# Substitutions in a minibinder against a WXG100 family protein

The starting design is a 70-residue minibinder whose two helices, joined by a loop, lie along the helices of a WXG100 family type VII secretion target from the Terrabacteria group.

Target sequence: MVRIKVTPEQVRQVSGEFKRASGDSQQLVARLQQAVNNLQPDWEGMTQQKFYSDFQQWQTSMRNFVELLNSISQQLDAIAARFEAADKG

Starting design: DDVKAALRLIKKLKKANKMQSKFTSFGERYPGKSGKEIEEDLEELEKISKKTRKVLEELDKSLKESEKSQ

A model of the two together, with the target as the first chain:
Amino acid sequence: MVRIKVTPEQVRQVSGEFKRASGDSQQLVARLQQAVNNLQPDWEGMTQQKFYSDFQQWQTSMRNFVELLNSISQQLDAIAARFEAADKG
Amino acid sequence: DDVKAALRLIKKLKKANKMQSKFTSFGERYPGKSGKEIEEDLEELEKISKKTRKVLEELDKSLKESEKSQ
């Protein structure tokens, strides 16, 4: 793997890694939501309410994280295209 | 400027990773075996977060060197 020079191919490879990471993270977050939902009938009281509130905040942050990873992938693809255009011009 | 845009992405990713890591011990608060499954999923998310940060930091280095050679 060439790491000395930045090429459009290397930028696209990194973009693919971020896109894959976004998808994997989304699946893991969905599994965590399901696991937490399965605990809901067993948890009652004030501590339970605080836990679910903290989990909701975490869930929002993770959705933003998943979207950020995908956005990085899209922006890296655009950067790679500009590098290719500059080389041809 | 494409290099500066990439640097802004690195900054955003570092902030998001900080927020994610606040819950890496999330499963340790659960009693029993279902907490173990949650802990394993959180560990996998942490691995993804570390890998993506490392890759982006390496790209950041390469982009800065490319900018100097203009």

The binder's first helix runs from target R82 past I72 and W58 to F51, and its loop meets target L39 and W43. Its second helix returns along target L32, L28 and F18. Nothing here is measured: all structures and effects on binding are computed.

Each design modifies the baseline, the best design so far. Numbered positions always belong to the binder.

1. Is the binder improved by Y to Q at position 30 and L to N at position 42? The loop tyrosine rests on target L39, W43 and F51, and the second-helix leucine on target L32 and W58. It appears not; predicted binding worsens. No reliable pose emerges, but both substitutions plausibly remove cover from hydrophobic surface.

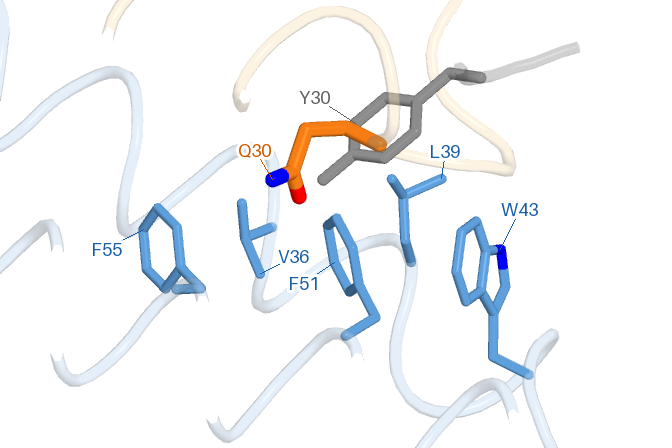
Y to Q at position 30, laid onto the earlier pose near target L39, W43 and F51, with the old side chain gray, the new one orange and target residues blue. In every panel, a dashed line is a polar contact in that particular model; some don't hold up in repeat predictions, and the text doesn't count them.

2. Would F to V at position 26 and L to V at position 45 alter binding? The first-helix phenylalanine contacts target F51 and F55, and the second-helix leucine target S25, L28, W58 and M62. Yes, the design is predicted to bind more weakly. Its placement is uncertain; valine may be too short for these surfaces, and it suits helices less well.

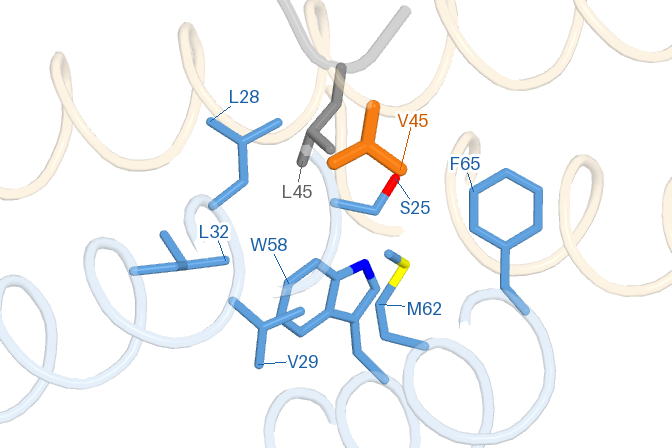
L to V at position 45, among target S25, L28, W58 and M62.

3. How does the binder fare with F to M at position 23 and S to D at position 49? The first-helix phenylalanine lies against target W58, while the second-helix serine grazes target F65. It fares about equally in the prediction, so the baseline stays. Methionine keeps the contact with target W58, suggesting that a flexible hydrophobic chain can serve here. Aspartate finds no lasting partner.

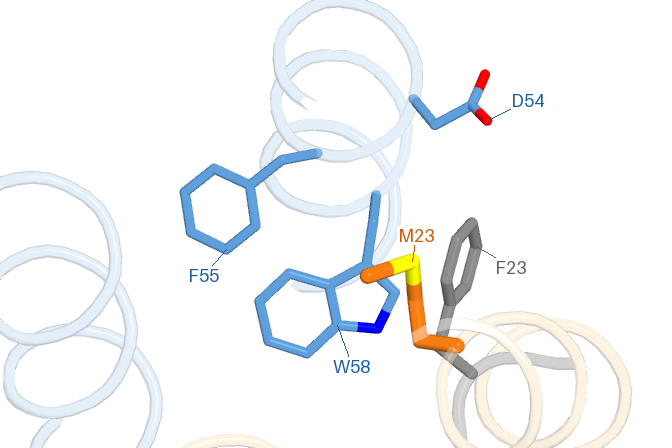
F to M at position 23, beside target D54, F55 and W58.

4. Is a design with Y to W at position 30 and L to Q at position 56 worth pursuing? The tyrosine meets target L39, W43 and F51, and the second-helix leucine target F18. Not for binding, which is predicted to be essentially unchanged. Tryptophan covers target A35, V36, F51 and F55, while glutamine only brushes target F18. Both may be tolerated, or their effects may cancel.

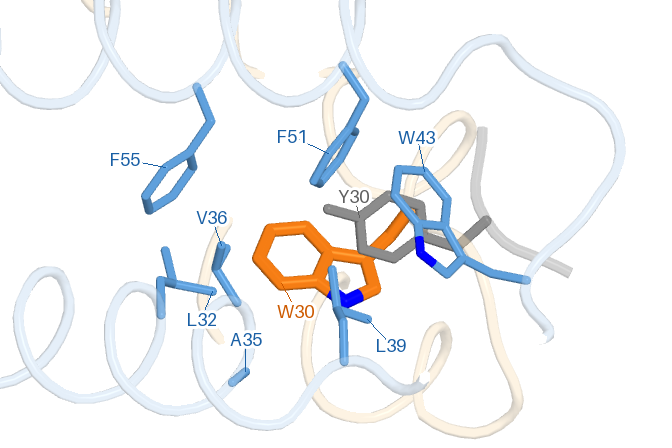
Y to W at position 30, near target A35, V36, F51 and F55.

5. Do A to F at position 6 and I to L at position 48 compromise recognition? The first-helix alanine just reaches target I79, and the second-helix isoleucine sits against target A21 and D24. Yes, modelled recognition suffers. There is no dependable pose to explain why, although the phenylalanine might crowd the interface.

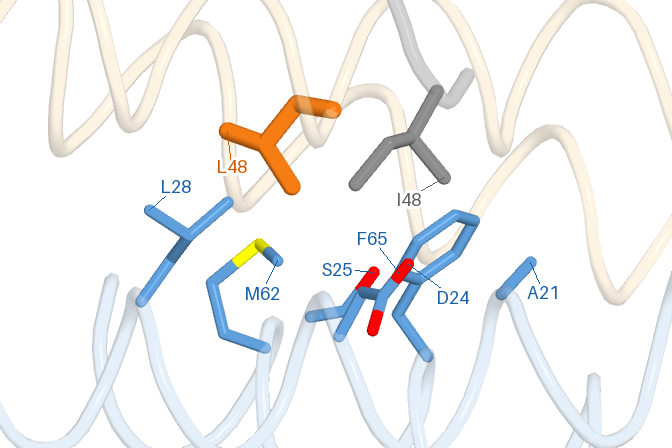
I to L at position 48, laid onto the earlier pose near target A21 and D24.

6. If we substitute Y to R at position 30 and L to K at position 42, do we lose affinity? The tyrosine covers target L39, W43 and F51, and the leucine target L32 and W58. Yes, predicted affinity falls. The binder cannot be placed with confidence, perhaps because burying charges against these hydrophobic patches is costly.

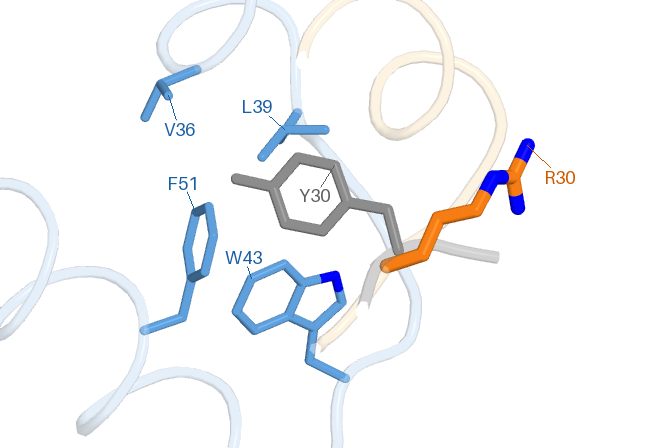
Y to R at position 30, near target V36, L39, W43 and F51.

7. Is the binder improved by Y to E at position 30 and I to R at position 48? The tyrosine lies on target L39, W43 and F51, and the isoleucine on target A21 and D24. It appears not; computed binding worsens. No trustworthy pose results. Trading nonpolar packing for charge is a likely cause, though neither substitution can be blamed alone.

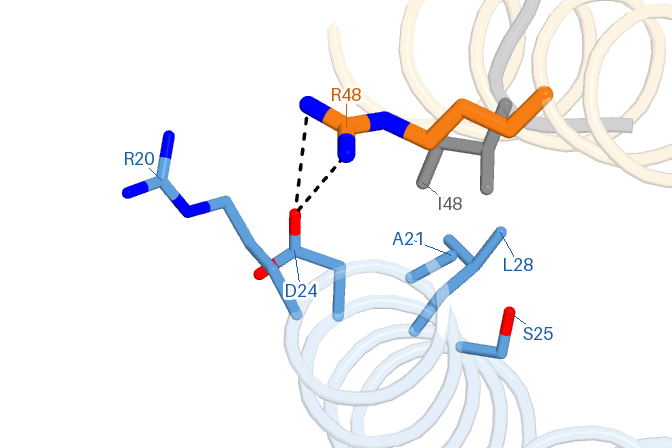
I to R at position 48, near target R20, A21 and D24.

8. Would L to F at position 42 and S to Q at position 66 alter binding? The leucine touches target L32 and W58; the serine, late in the second helix, has no regular partner. Yes, the design is predicted to bind far more strongly, and it becomes the baseline. Phenylalanine keeps the same neighbours and may fill the space between them better. Glutamine rests on target V6 and hydrogen-bonds to its backbone, while binder Y30 gains a hydrogen bond to the backbone of target A35. Either substitution, or both, could be responsible.

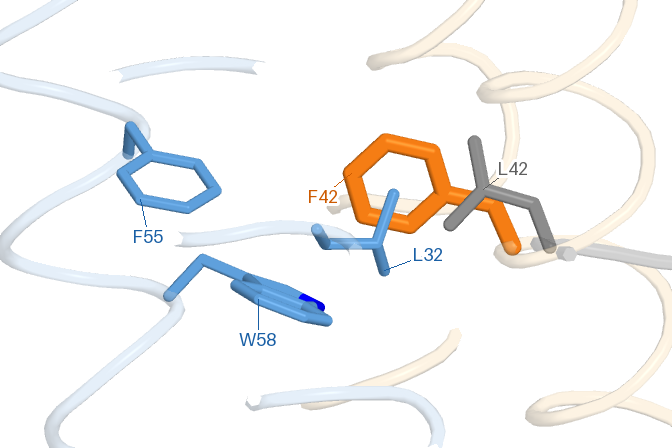
L to F at position 42, among target L32, F55 and W58.

9. How does the binder fare with F to K at position 26, where the ring lies against target F51, D54 and F55? It fares far worse in the prediction. Lysine makes no stable contact despite the nearby aspartate, and binder R29 loses its salt bridge to target D54. This largely aromatic patch seems to need a broad nonpolar partner.

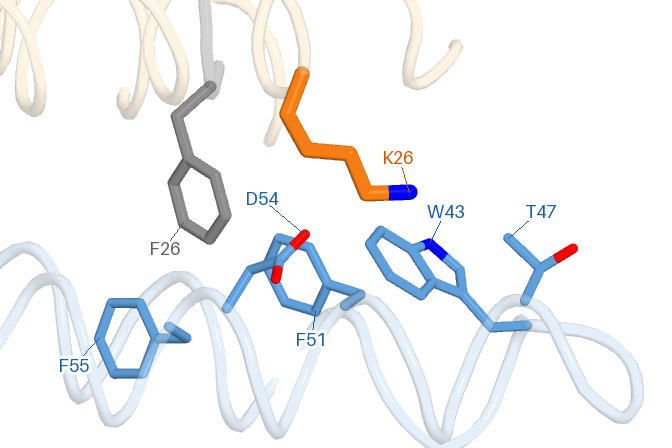
F to K at position 26, near target F51, D54 and F55.

10. Is a design with A to S at position 16 and Y to Q at position 30 worth pursuing? The first-helix alanine skims target F65 and L68; the tyrosine contacts target A35, V36 and L39 and hydrogen-bonds to the A35 backbone. No, it is expected to bind worse. The binder shifts, leaving serine grazing target W58, S61 and M62, and glutamine grazing target D42 and W43. Losing the ring may loosen the loop's hold.

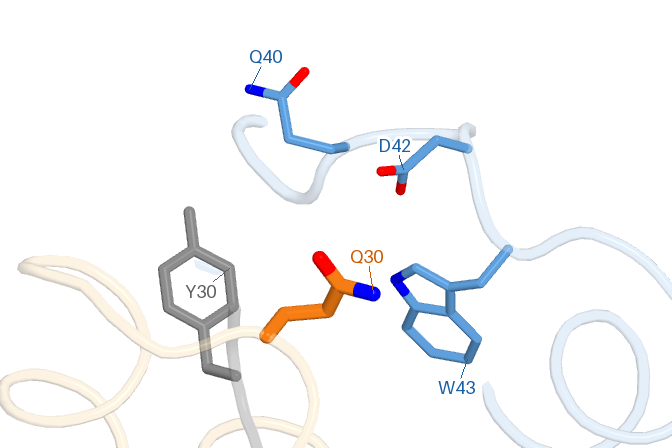
Y to Q at position 30, with the old binder laid onto the new pose near target D42 and W43.

11. Do F to K at position 26 and V to R at position 55 compromise recognition? The phenylalanine meets target F51, D54 and F55, and the second-helix valine target V14. Yes, predicted recognition is poorer. In a shifted pose, lysine hardly reaches target D54, while arginine forms a salt bridge with target E17 and leans on F18. The loss is milder than with this lysine alone, so arginine may partly compensate.

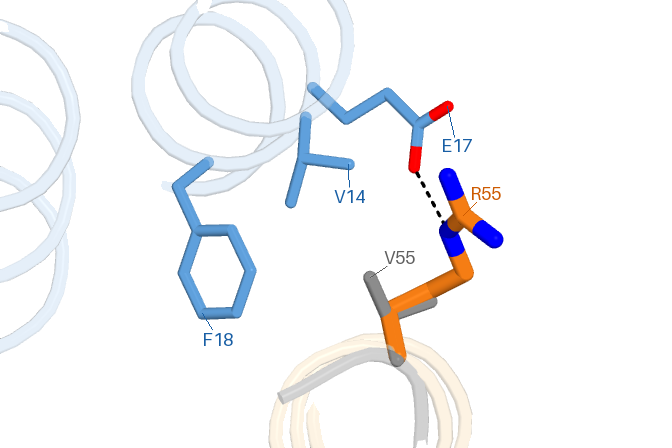
V to R at position 55, beside target V14, E17 and F18.

12. If we substitute R to P at position 29, where arginine ends the first helix and forms a salt bridge with target D54, do we lose affinity? Yes, computed affinity falls sharply. Proline has no steady partner, and distant contacts disappear too, including binder L13 with target F18. Besides removing the charge pair, proline may distort the helix end.

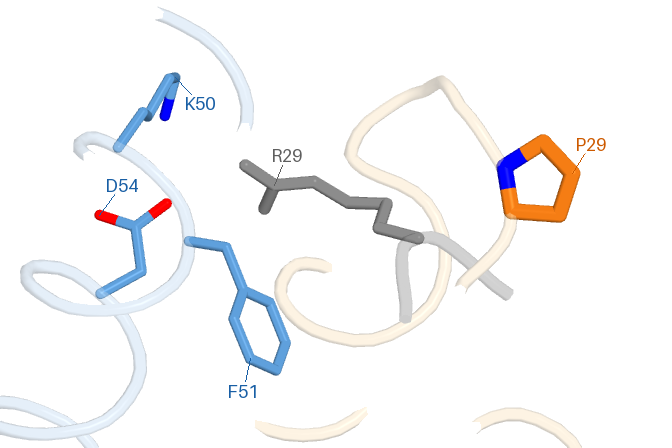
R to P at position 29, near target K50, F51 and D54.

13. Is the binder improved by F to K at position 23, where the ring now covers target D54, Q57 and W58? It appears not; modelled binding worsens. Lysine only skims target W58 and S61. Since methionine appears tolerated in design 3, the need here is probably hydrophobic bulk more than a ring.

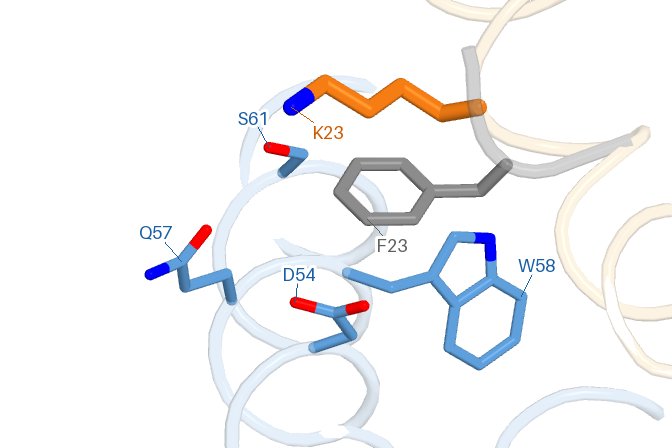
F to K at position 23, near target Q57, W58 and S61.

14. Would D to L at position 41 alter binding? This second-helix aspartate touches target L28 and L32 and forms a salt bridge with target R31. Yes, the design is predicted to bind more strongly, and it becomes the baseline. Leucine lies against target R31 and L32, and binder N17 now reaches target F65. Nonpolar packing here apparently outweighs the salt bridge, whose partners must shed water to pair.

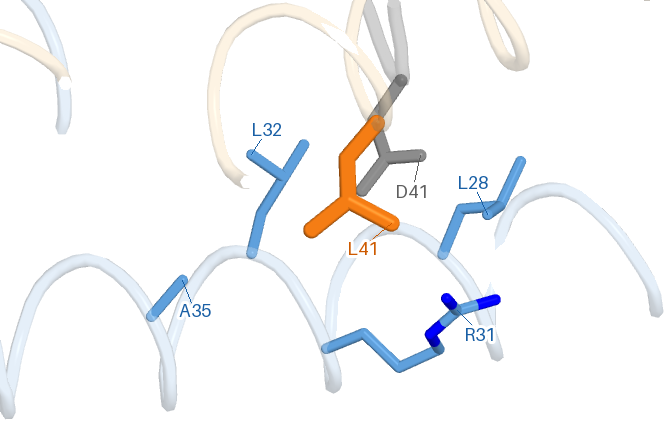
D to L at position 41, beside target L28, R31 and L32.

15. How does the binder fare with Q to N at position 20 and G to I at position 27, both in the first helix? The glutamine contacts target M62 and F65, while the glycine has no consistent contact. It fares better in the prediction, and both substitutions join the baseline. Asparagine stays against target M62 and hydrogen-bonds to S61. Isoleucine finds no lasting partner but may stiffen the helix relative to glycine; the contributions cannot be separated.

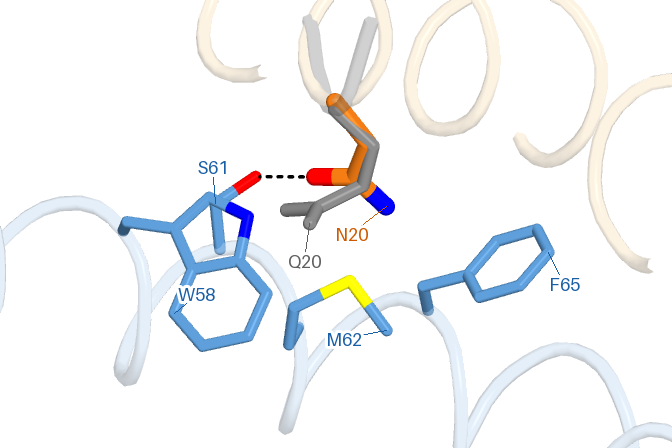
Q to N at position 20, near target S61, M62 and F65.

16. Is a design with Y to Q at position 30 and K to E at position 47 worth pursuing? The tyrosine now rests on target W43, K50 and F51, hydrogen-bonding to target D54 and the K50 backbone; the second-helix lysine has no settled contact. No, it is predicted to bind far worse. Glutamine retains only target W43, and glutamate finds no partner. Loss of the tyrosine is the likelier cause, though it is not isolated.

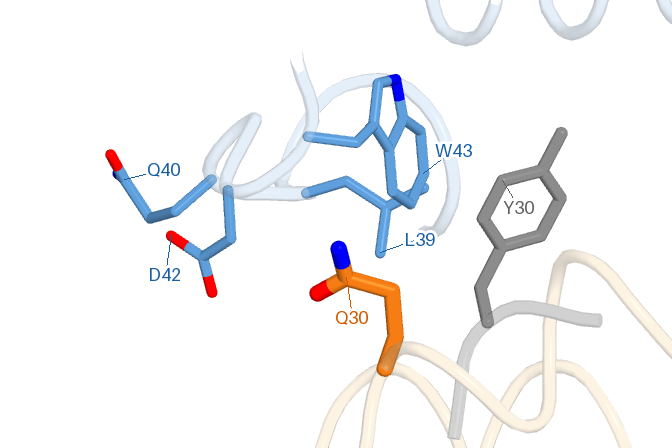
Y to Q at position 30, with the old binder laid onto the new pose near target L39 and W43.

17. Do F to Y at position 26 and S to P at position 62 compromise recognition? The phenylalanine covers target F51, D54 and F55, and the second-helix serine brushes target V6. Yes, modelled recognition is severely compromised. Tyrosine hydrogen-bonds to target D54 but leaves the aromatic residues, and binder R29 loses its salt bridge. Proline touches target V6 but may kink its helix. Either could account for the loss.

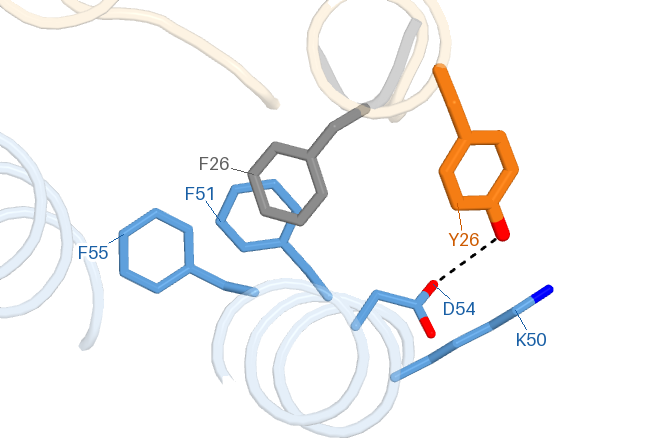
F to Y at position 26, near target F51, D54 and F55.

18. If we substitute L to F at position 9 and F to L at position 42, do we lose affinity? The first-helix leucine meets target S71 and I72, and the phenylalanine target L32 and W58. Yes, predicted affinity falls. Position 9 keeps only target I72, and position 42 only target L32. This fits a benefit from the larger side chain at position 42, without proving it.

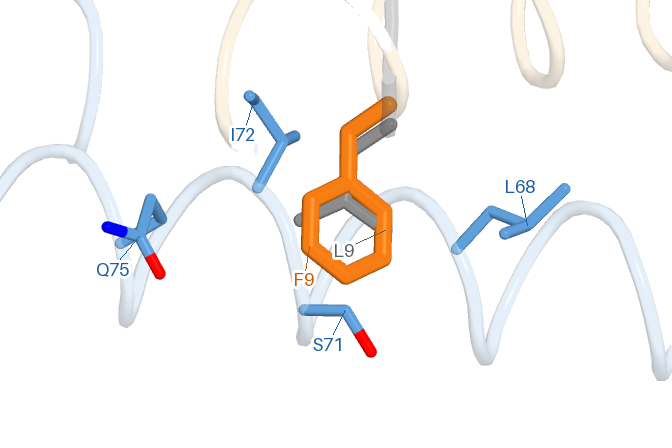
L to F at position 9, near target S71, I72 and Q75.

19. Is the binder improved by T to R at position 24, a first-helix site with no regular target contact? It appears not; predicted binding worsens greatly. Arginine also lacks a partner, yet contacts rearrange: binder I27 gains target F51, while binder D2 loses a backbone hydrogen bond with target Q75. Direct contacts do not explain the result; the helix may sit differently.

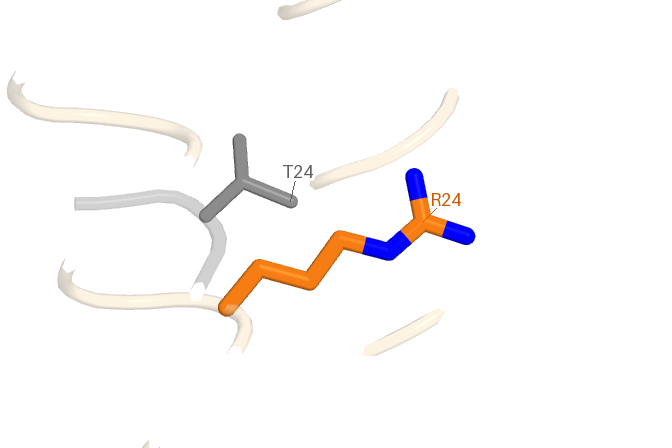
T to R at position 24, with no target residue close enough to be drawn.

The best design overall is design 15, predicted to bind far better than the start and with a confidently modelled interface. It carries Q to N at position 20, G to I at position 27, D to L at position 41, L to F at position 42 and S to Q at position 66.

Final design: DDVKAALRLIKKLKKANKMNSKFTSFIERYPGKSGKEIEELFEELEKISKKTRKVLEELDKSLKEQEKSQ

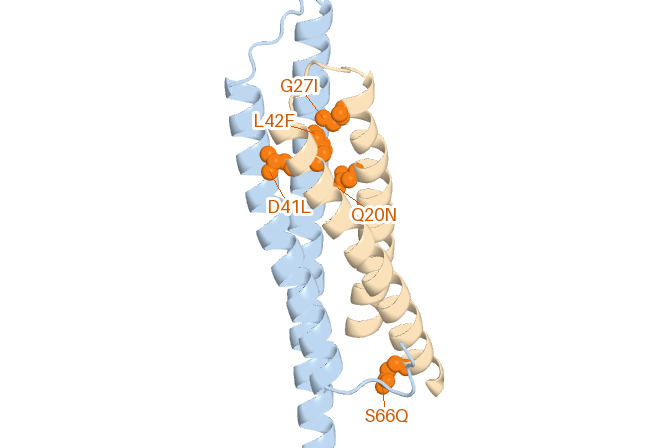
The whole final complex, with the target pale blue, the binder pale orange and side chains that differ from the start as orange spheres.

The predictions favor a binder that covers the target's hydrophobic surface around L32, F51, F55 and W58. That means phenylalanine at position 26, phenylalanine or methionine at 23, an aromatic residue at 30, leucine over aspartate at 41, and probably phenylalanine at 42. Binder L9, L13, L45 and I48 extend the nonpolar face, though none is tested alone.

Around this core, they favor arginine at position 29 opposite target D54. Asparagine at 20, bonded to target S61, isoleucine at 27 and glutamine at 66, finally resting on target F83, are supported only as members of pairs.

The predictions argue against lysine at positions 23 and 26, proline at 29 and arginine at 24, even though that site makes no steady contact. Less conclusively, they disfavor glutamine or charge at 30, polar residues at 42, valine or tyrosine at 26, and proline in the second helix.